Mutating a minibinder against a Parvularcula DUF3126 family protein

The target is a DUF3126 family protein from Parvularcula, possibly a single domain of it.

Target sequence: MSPTELDKLSRFLKARFRSETVTLKAVPGQGAAGVYDESEFLGLLTRDEDEGEISFDFVMRLPAEQDKISAWEISRLQQILAEVFRTEELRVEHRPNKDDSAEVYIGEEFIGVLFLDTEEDETIVSFNMGILDIDLDDAEGSA

Starting binder: QKERSRRQRRLALAEKFADSPELQKLLYQLLVEYFKSVNAKASDADDDEVEEAEEAYRKALEKLQEFRKERQ

All structures and binding effects described here are predicted by computer, not measured in a laboratory.

Introduced into the starting binder, our initial reference, arginine 7 to phenylalanine, phenylalanine 17 to asparagine and tyrosine 34 to isoleucine are a large predicted setback. In the reference, Arg7 on helix 1 bonds with target Glu103 and Tyr105, Phe17 rests on target Thr46, and Tyr34 on helix 2 meets target Val27 and Pro28. The candidate has no reliable placement, so its contacts cannot be read.

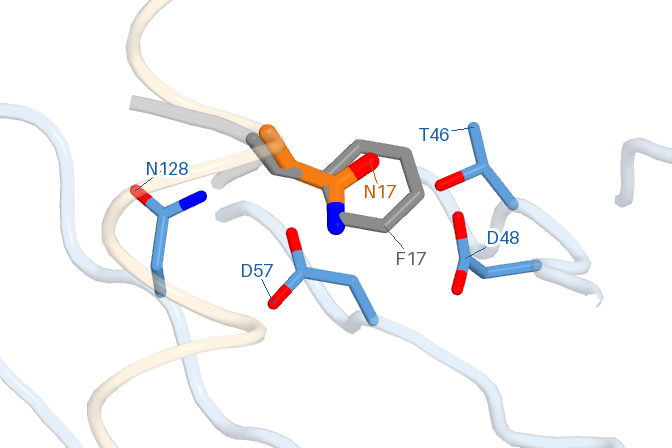
Phenylalanine 17 to asparagine near target Thr46, Asp48 and Asp57, with the old side chain gray, the new one orange and target residues blue. Throughout, dashed lines are the polar contacts of just the one model drawn; a bond that most other predictions lack is treated as absent in the text.

The candidate carrying glutamate 15 to leucine, lysine 16 to proline and phenylalanine 17 to histidine is predicted to fall far short of the reference. It gives up the charges that pair with target Arg95 and Asp48, and proline may distort helix 1. Again no dependable complex emerges.

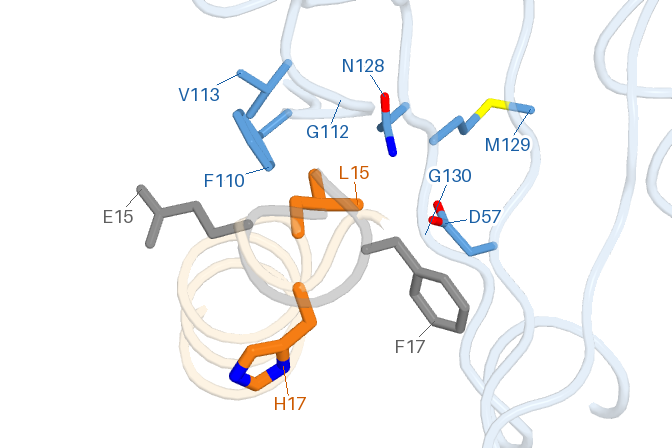
Glutamate 15 to leucine and phenylalanine 17 to histidine, with target Asp57, Phe110, Val113 and Asn128.

With arginine 9 to histidine, glutamate 15 to alanine, leucine 27 to isoleucine and leucine 30 to glutamine, predicted affinity decreases. His9 still touches target Leu132 but loses the salt bridges to Glu53 and Asp133, while Ala15 lets go of target Arg95. Ile27 only grazes target Thr46, and the binder shifts. A new hydrogen bond from binder Gln30 to target Gln30 apparently cannot compensate.

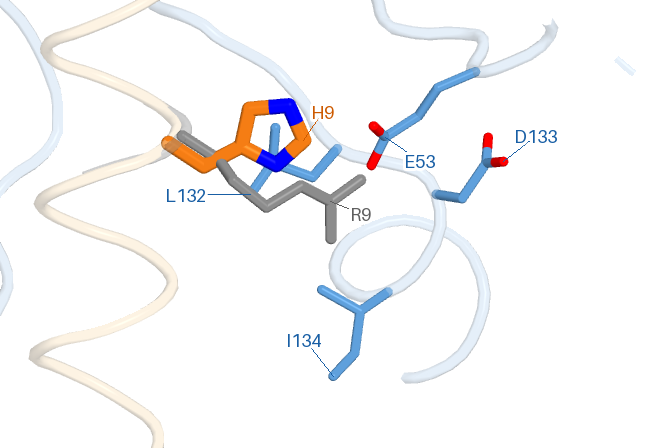
Arginine 9 to histidine, with target Glu53, Leu132 and Asp133.

Arginine 6 to lysine, arginine 10 to isoleucine and leucine 31 to isoleucine yield a binder predicted to be about equivalent to the reference. Lys6 keeps the salt bridge to target Asp135 but not Asp138. Ile10 sheds arginine's polar bonds yet still lies against target Phe110 and Leu132, and Ile31 stays on target Phe41. Retained nonpolar contact may offset the lost charge pairs.

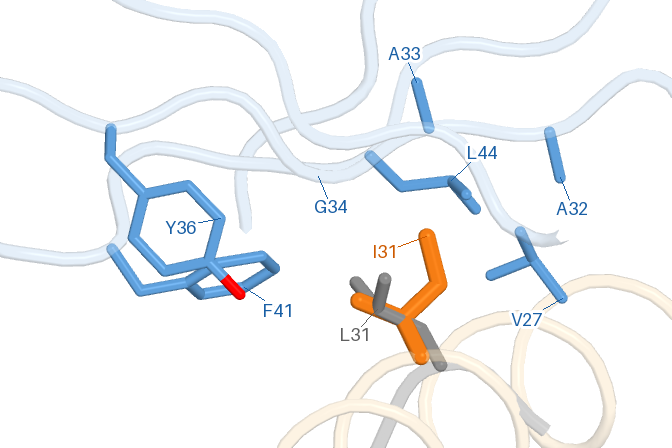
Leucine 31 to isoleucine, with target Val27, Ala32, Ala33, Gly34 and Phe41.

If phenylalanine 17 to asparagine, leucine 30 to serine and leucine 64 to serine are made, the binder is expected to bind much worse. Asn17 hydrogen-bonds to target Asp57 but leaves Thr46 and Asp48, and neither serine holds on to the target. Replacing large nonpolar side chains with small polar ones probably costs buried surface, and may also loosen the binder's helical bundle.

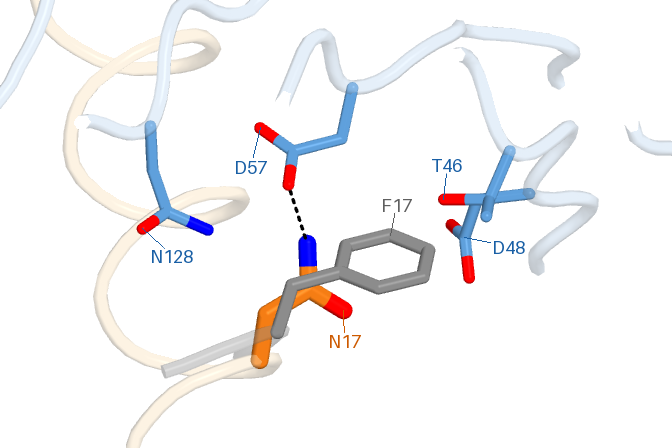
Phenylalanine 17 to asparagine, with target Thr46, Asp48, Asp57 and Asn128.

Lysine 16 to glutamate, alanine 18 to serine and lysine 25 to glycine are a predicted setback. Ser18 meets target Phe115 as alanine does, and position 25 hardly engages the target either way. The likeliest cause is Glu16, which turns a salt bridge with target Asp48 into a meeting of like charges, though glycine may also weaken helix 2.

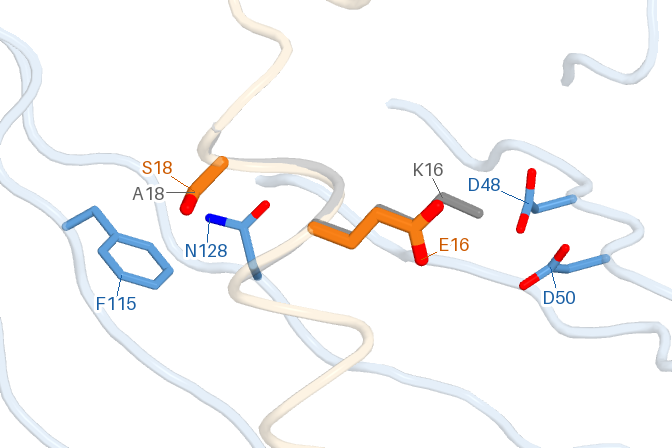
Alanine 18 to serine and lysine 16 to glutamate, with target Asp48, Asp50 and Phe115.

Carrying arginine 9 to glutamate, arginine 10 to leucine and leucine 61 to isoleucine, the next candidate greatly underperforms the reference in the prediction. Its placement is uncertain. Since isoleucine was tolerated at position 10, suspicion falls more on Glu9, which puts a negative charge where arginine pairs with target Glu53 and Asp133.

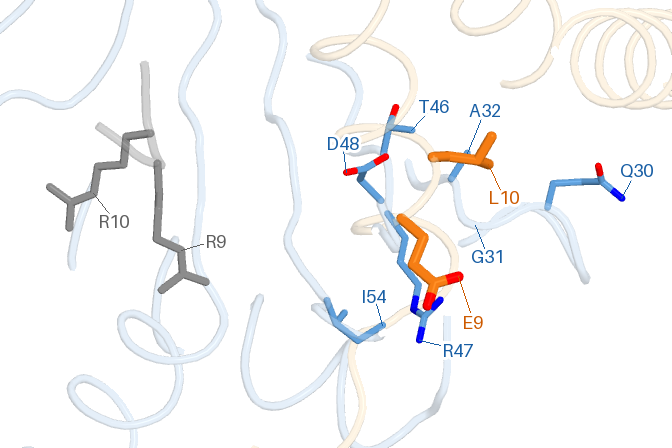
Arginine 10 to leucine and arginine 9 to glutamate, overlaid on the reference pose, with target Gln30, Thr46, Arg47 and Asp48.

With arginine 7 to threonine, glutamate 15 to arginine, tyrosine 34 to arginine and arginine 68 to leucine, affinity will probably drop sharply. The mutations remove side chains that bond with target Glu103, Tyr105 and Gln30, and reverse the charge facing target Arg95. Without a trustworthy complex, these remain only possible causes.

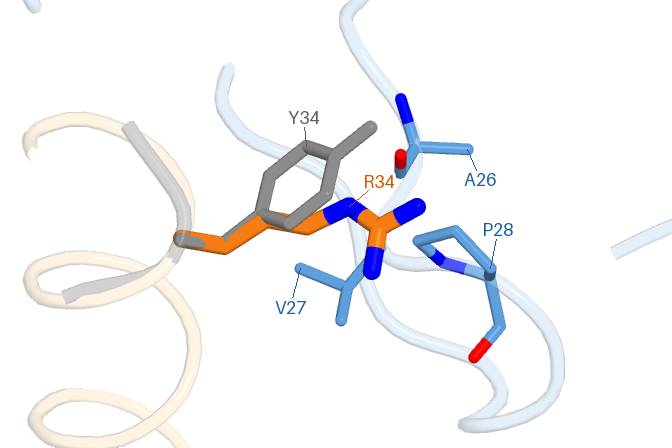
Tyrosine 34 to arginine, overlaid on the reference pose, with target Ala26, Val27 and Pro28.

Leucine 23 to tyrosine, glutamine 24 to arginine, leucine 31 to methionine and glutamine 72 to arginine yield a tighter predicted binder. On helix 2, the previously idle position 23 hydrogen-bonds to target Asp57, and Arg24 pairs with target Asp117. Flexible Met31 keeps target Phe41 while trading Val27 and Gly34 for Leu44, Val59 and Arg61. At the C terminus, Arg72 newly pairs with target Asp48 and Asp50. The binder shifts, so credit cannot be divided, and all four mutations enter the new reference.

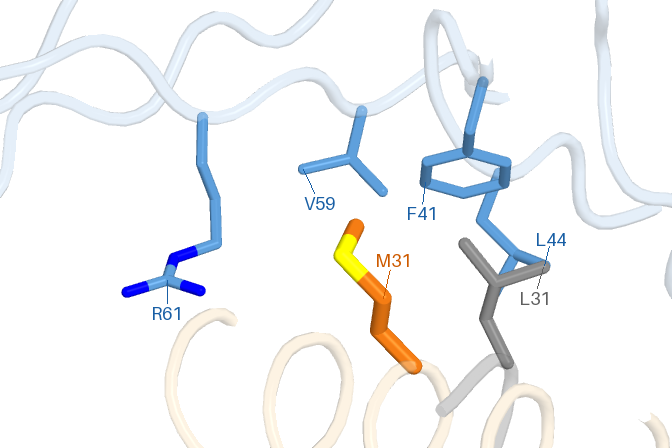
Leucine 31 to methionine, with the old binder overlaid on the new pose, beside target Phe41, Leu44, Val59 and Arg61.

If leucine 30 to glycine, glutamate 54 to glutamine and arginine 68 to tyrosine are made, predicted binding becomes far worse. In the current reference, Leu30 touches target Leu44, Arg68 on helix 3 hydrogen-bonds to target Thr46 and the Arg47 backbone, and Glu54 has no lasting partner on the target. Losing the first two side chains plausibly matters most, but the candidate cannot be placed with confidence.

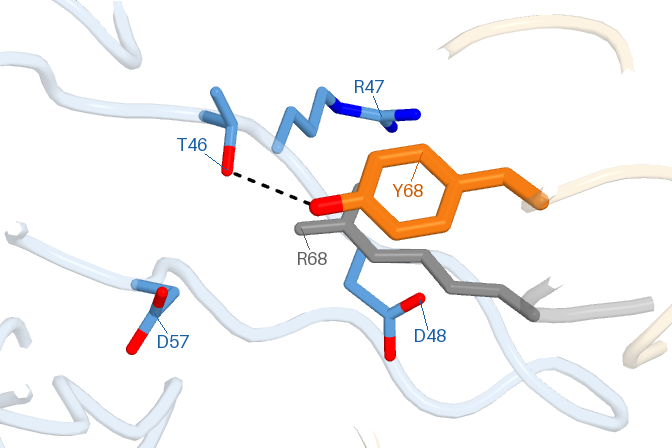
Arginine 68 to tyrosine, with target Thr46, Arg47 and Asp48.

Aspartate 19 to glutamate, arginine 24 to methionine, tyrosine 57 to isoleucine and arginine 68 to aspartate are a major predicted setback. The binder moves, and Glu19 loses the salt bridges to target Arg95 and Lys98. Met24 leaves target Asp117 for Thr46, while Ile57 and Asp68 disengage. Removing both arginines probably suits this acidic surface poorly.

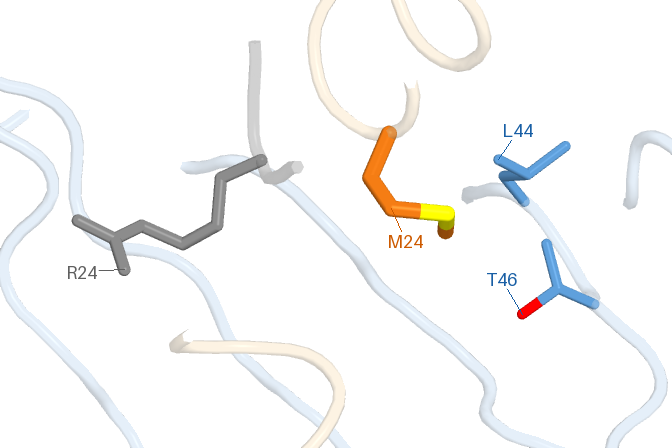
Arginine 24 to methionine, with the old binder overlaid on the new pose, beside target Leu44 and Thr46.

The candidate carrying only arginine 10 to lysine is predicted to outperform the reference, and replaces it. Lys10 keeps target Phe110, Leu132 and Asp135, gives up the Glu109 salt bridge and backbone hydrogen bonds, and no longer sits close to target Arg16. Relief of that repulsion may explain the gain. Isoleucine also avoided Arg16, in a candidate that came out level, but could not pair with Asp135.

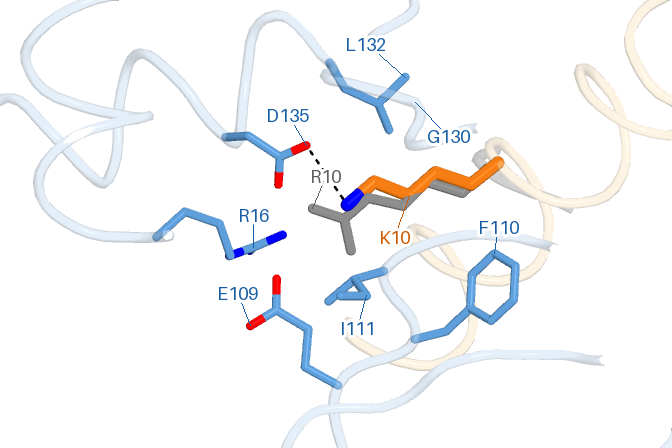
Arginine 10 to lysine, with target Arg16, Glu109, Phe110, Leu132 and Asp135.

With glutamate 3 to methionine, predicted affinity stays about the same. Glu3, near the start of helix 1, lies close to the like-charged target Glu109, whereas Met3 finds no steady partner. That repulsion seems to cost little at the rim of the interface, and the reference stands.

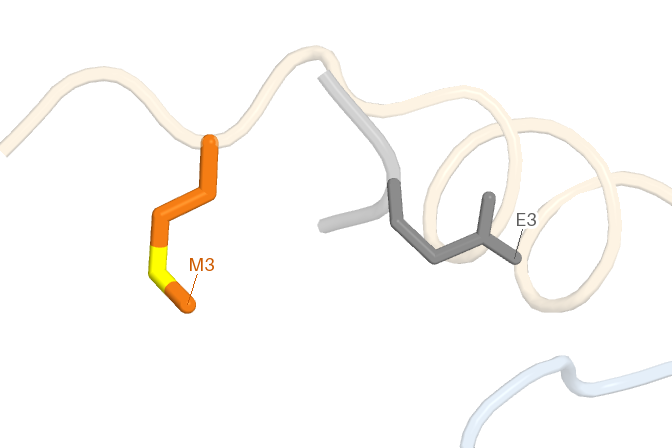
Glutamate 3 to methionine, with the old binder overlaid on the new pose and no target residue near enough to draw.

Phenylalanine 17 to tyrosine yields a binder modelled as roughly equal to the reference. Phe17 by now only brushes target Asp48, and tyrosine adds a hydrogen bond to it. However, binder Arg72 loses its salt bridge to target Asp50, so the effects may cancel. The mutation is not kept.

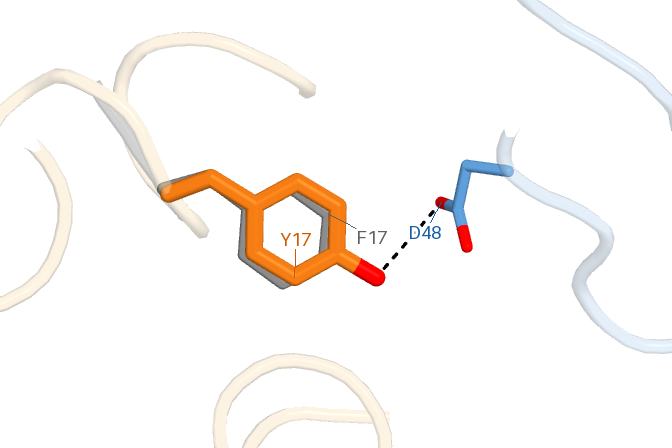
Phenylalanine 17 to tyrosine, with target Asp48.

If proline 21 to lysine, serine 37 to valine and arginine 68 to tyrosine are made, binding is expected to be much worse. Lys21 gains a salt bridge with target Asp117, and position 37 stays out of contact. Tyr68 abandons target Thr46, Arg47 and Asp48 for a hydrogen bond to Gln30, and binder Tyr34 loses contact with target Ala33 and its bond to Gly34. Every candidate replacing Arg68 has fared badly, which suggests it matters, although it is never mutated alone.

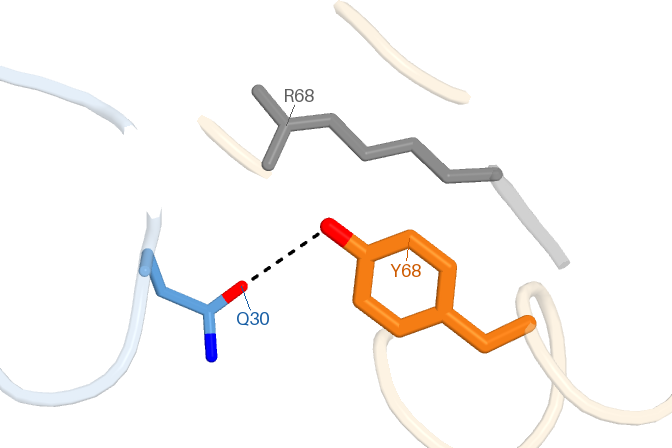
Arginine 68 to tyrosine, with the old binder overlaid on the new pose, beside target Gln30.

Glutamine 1 to serine, glutamate 15 to aspartate and aspartate 19 to glycine are a predicted improvement. Position 1 is idle before and after. Glu15 has no stable partner in the reference, whereas the shorter Asp15 takes over target Arg95 from Asp19. Gly19 also releases target Lys98, and binder Ala14 comes against target Phe115. The helix may sit more snugly, though the contacts do not clearly explain the gain. All three mutations are kept.

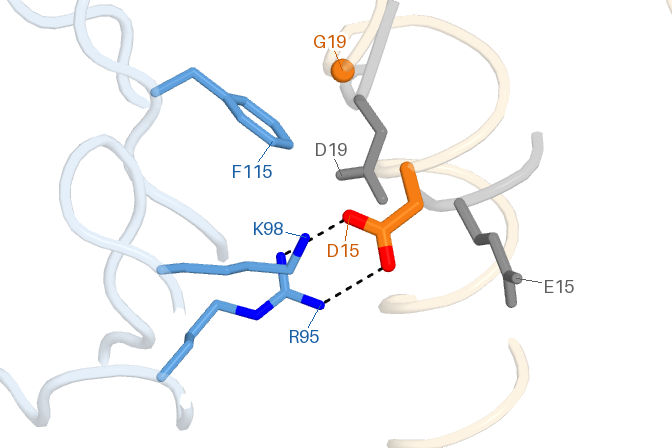
Aspartate 19 to glycine and glutamate 15 to aspartate, with target Arg95, Lys98 and Phe115.

This candidate is the best overall, with a confidently modelled interface and far better predicted binding than the start.

Final binder: SKERSRRQRKLALADKFAGSPEYRKLLYQLMVEYFKSVNAKASDADDDEVEEAEEAYRKALEKLQEFRKERR

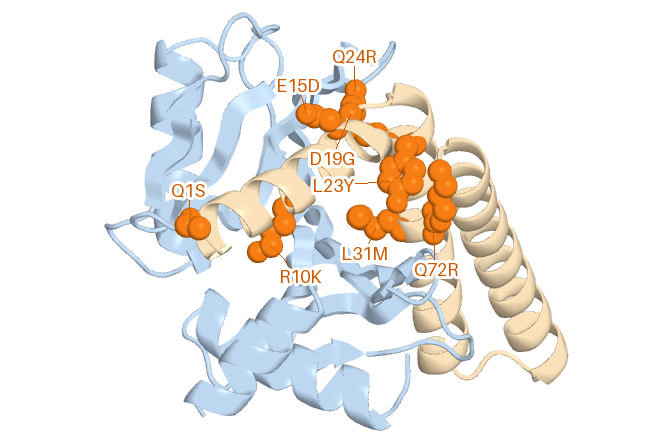
The whole final complex, with the target pale blue, the binder pale orange and side chains that differ from the start as orange spheres.

The predictions favor positive charges facing this target's acidic patches. On helix 1, binder Arg6, Arg7 and Arg9 pair with target Asp135 and Asp138, Glu103, and Glu53 respectively, and lysine is preferred to arginine at position 10. Binder Arg24 and Lys25 meet target Asp117 and Glu119, while Arg68 and Arg72 hold the target stretch from Thr46 to Asp50. Target Arg95 instead calls for an acid, supplied by binder Asp15.

They also favor nonpolar contact between these charges: binder Leu11 on target Phe110, small Ala14 and Ala18 against target Phe115, and bulky Leu27, Leu30, Met31, Tyr34 and Phe35 across the target surface formed by Val27, Phe41, Leu44 and Val59. Position 17 accepts phenylalanine or tyrosine. The changes to avoid, inferred mostly from combined mutations, are acids at binder positions 9, 16 or 68, proline within helix 1, small or polar replacements for Leu30, and loss of Arg7, Tyr34 or Arg68.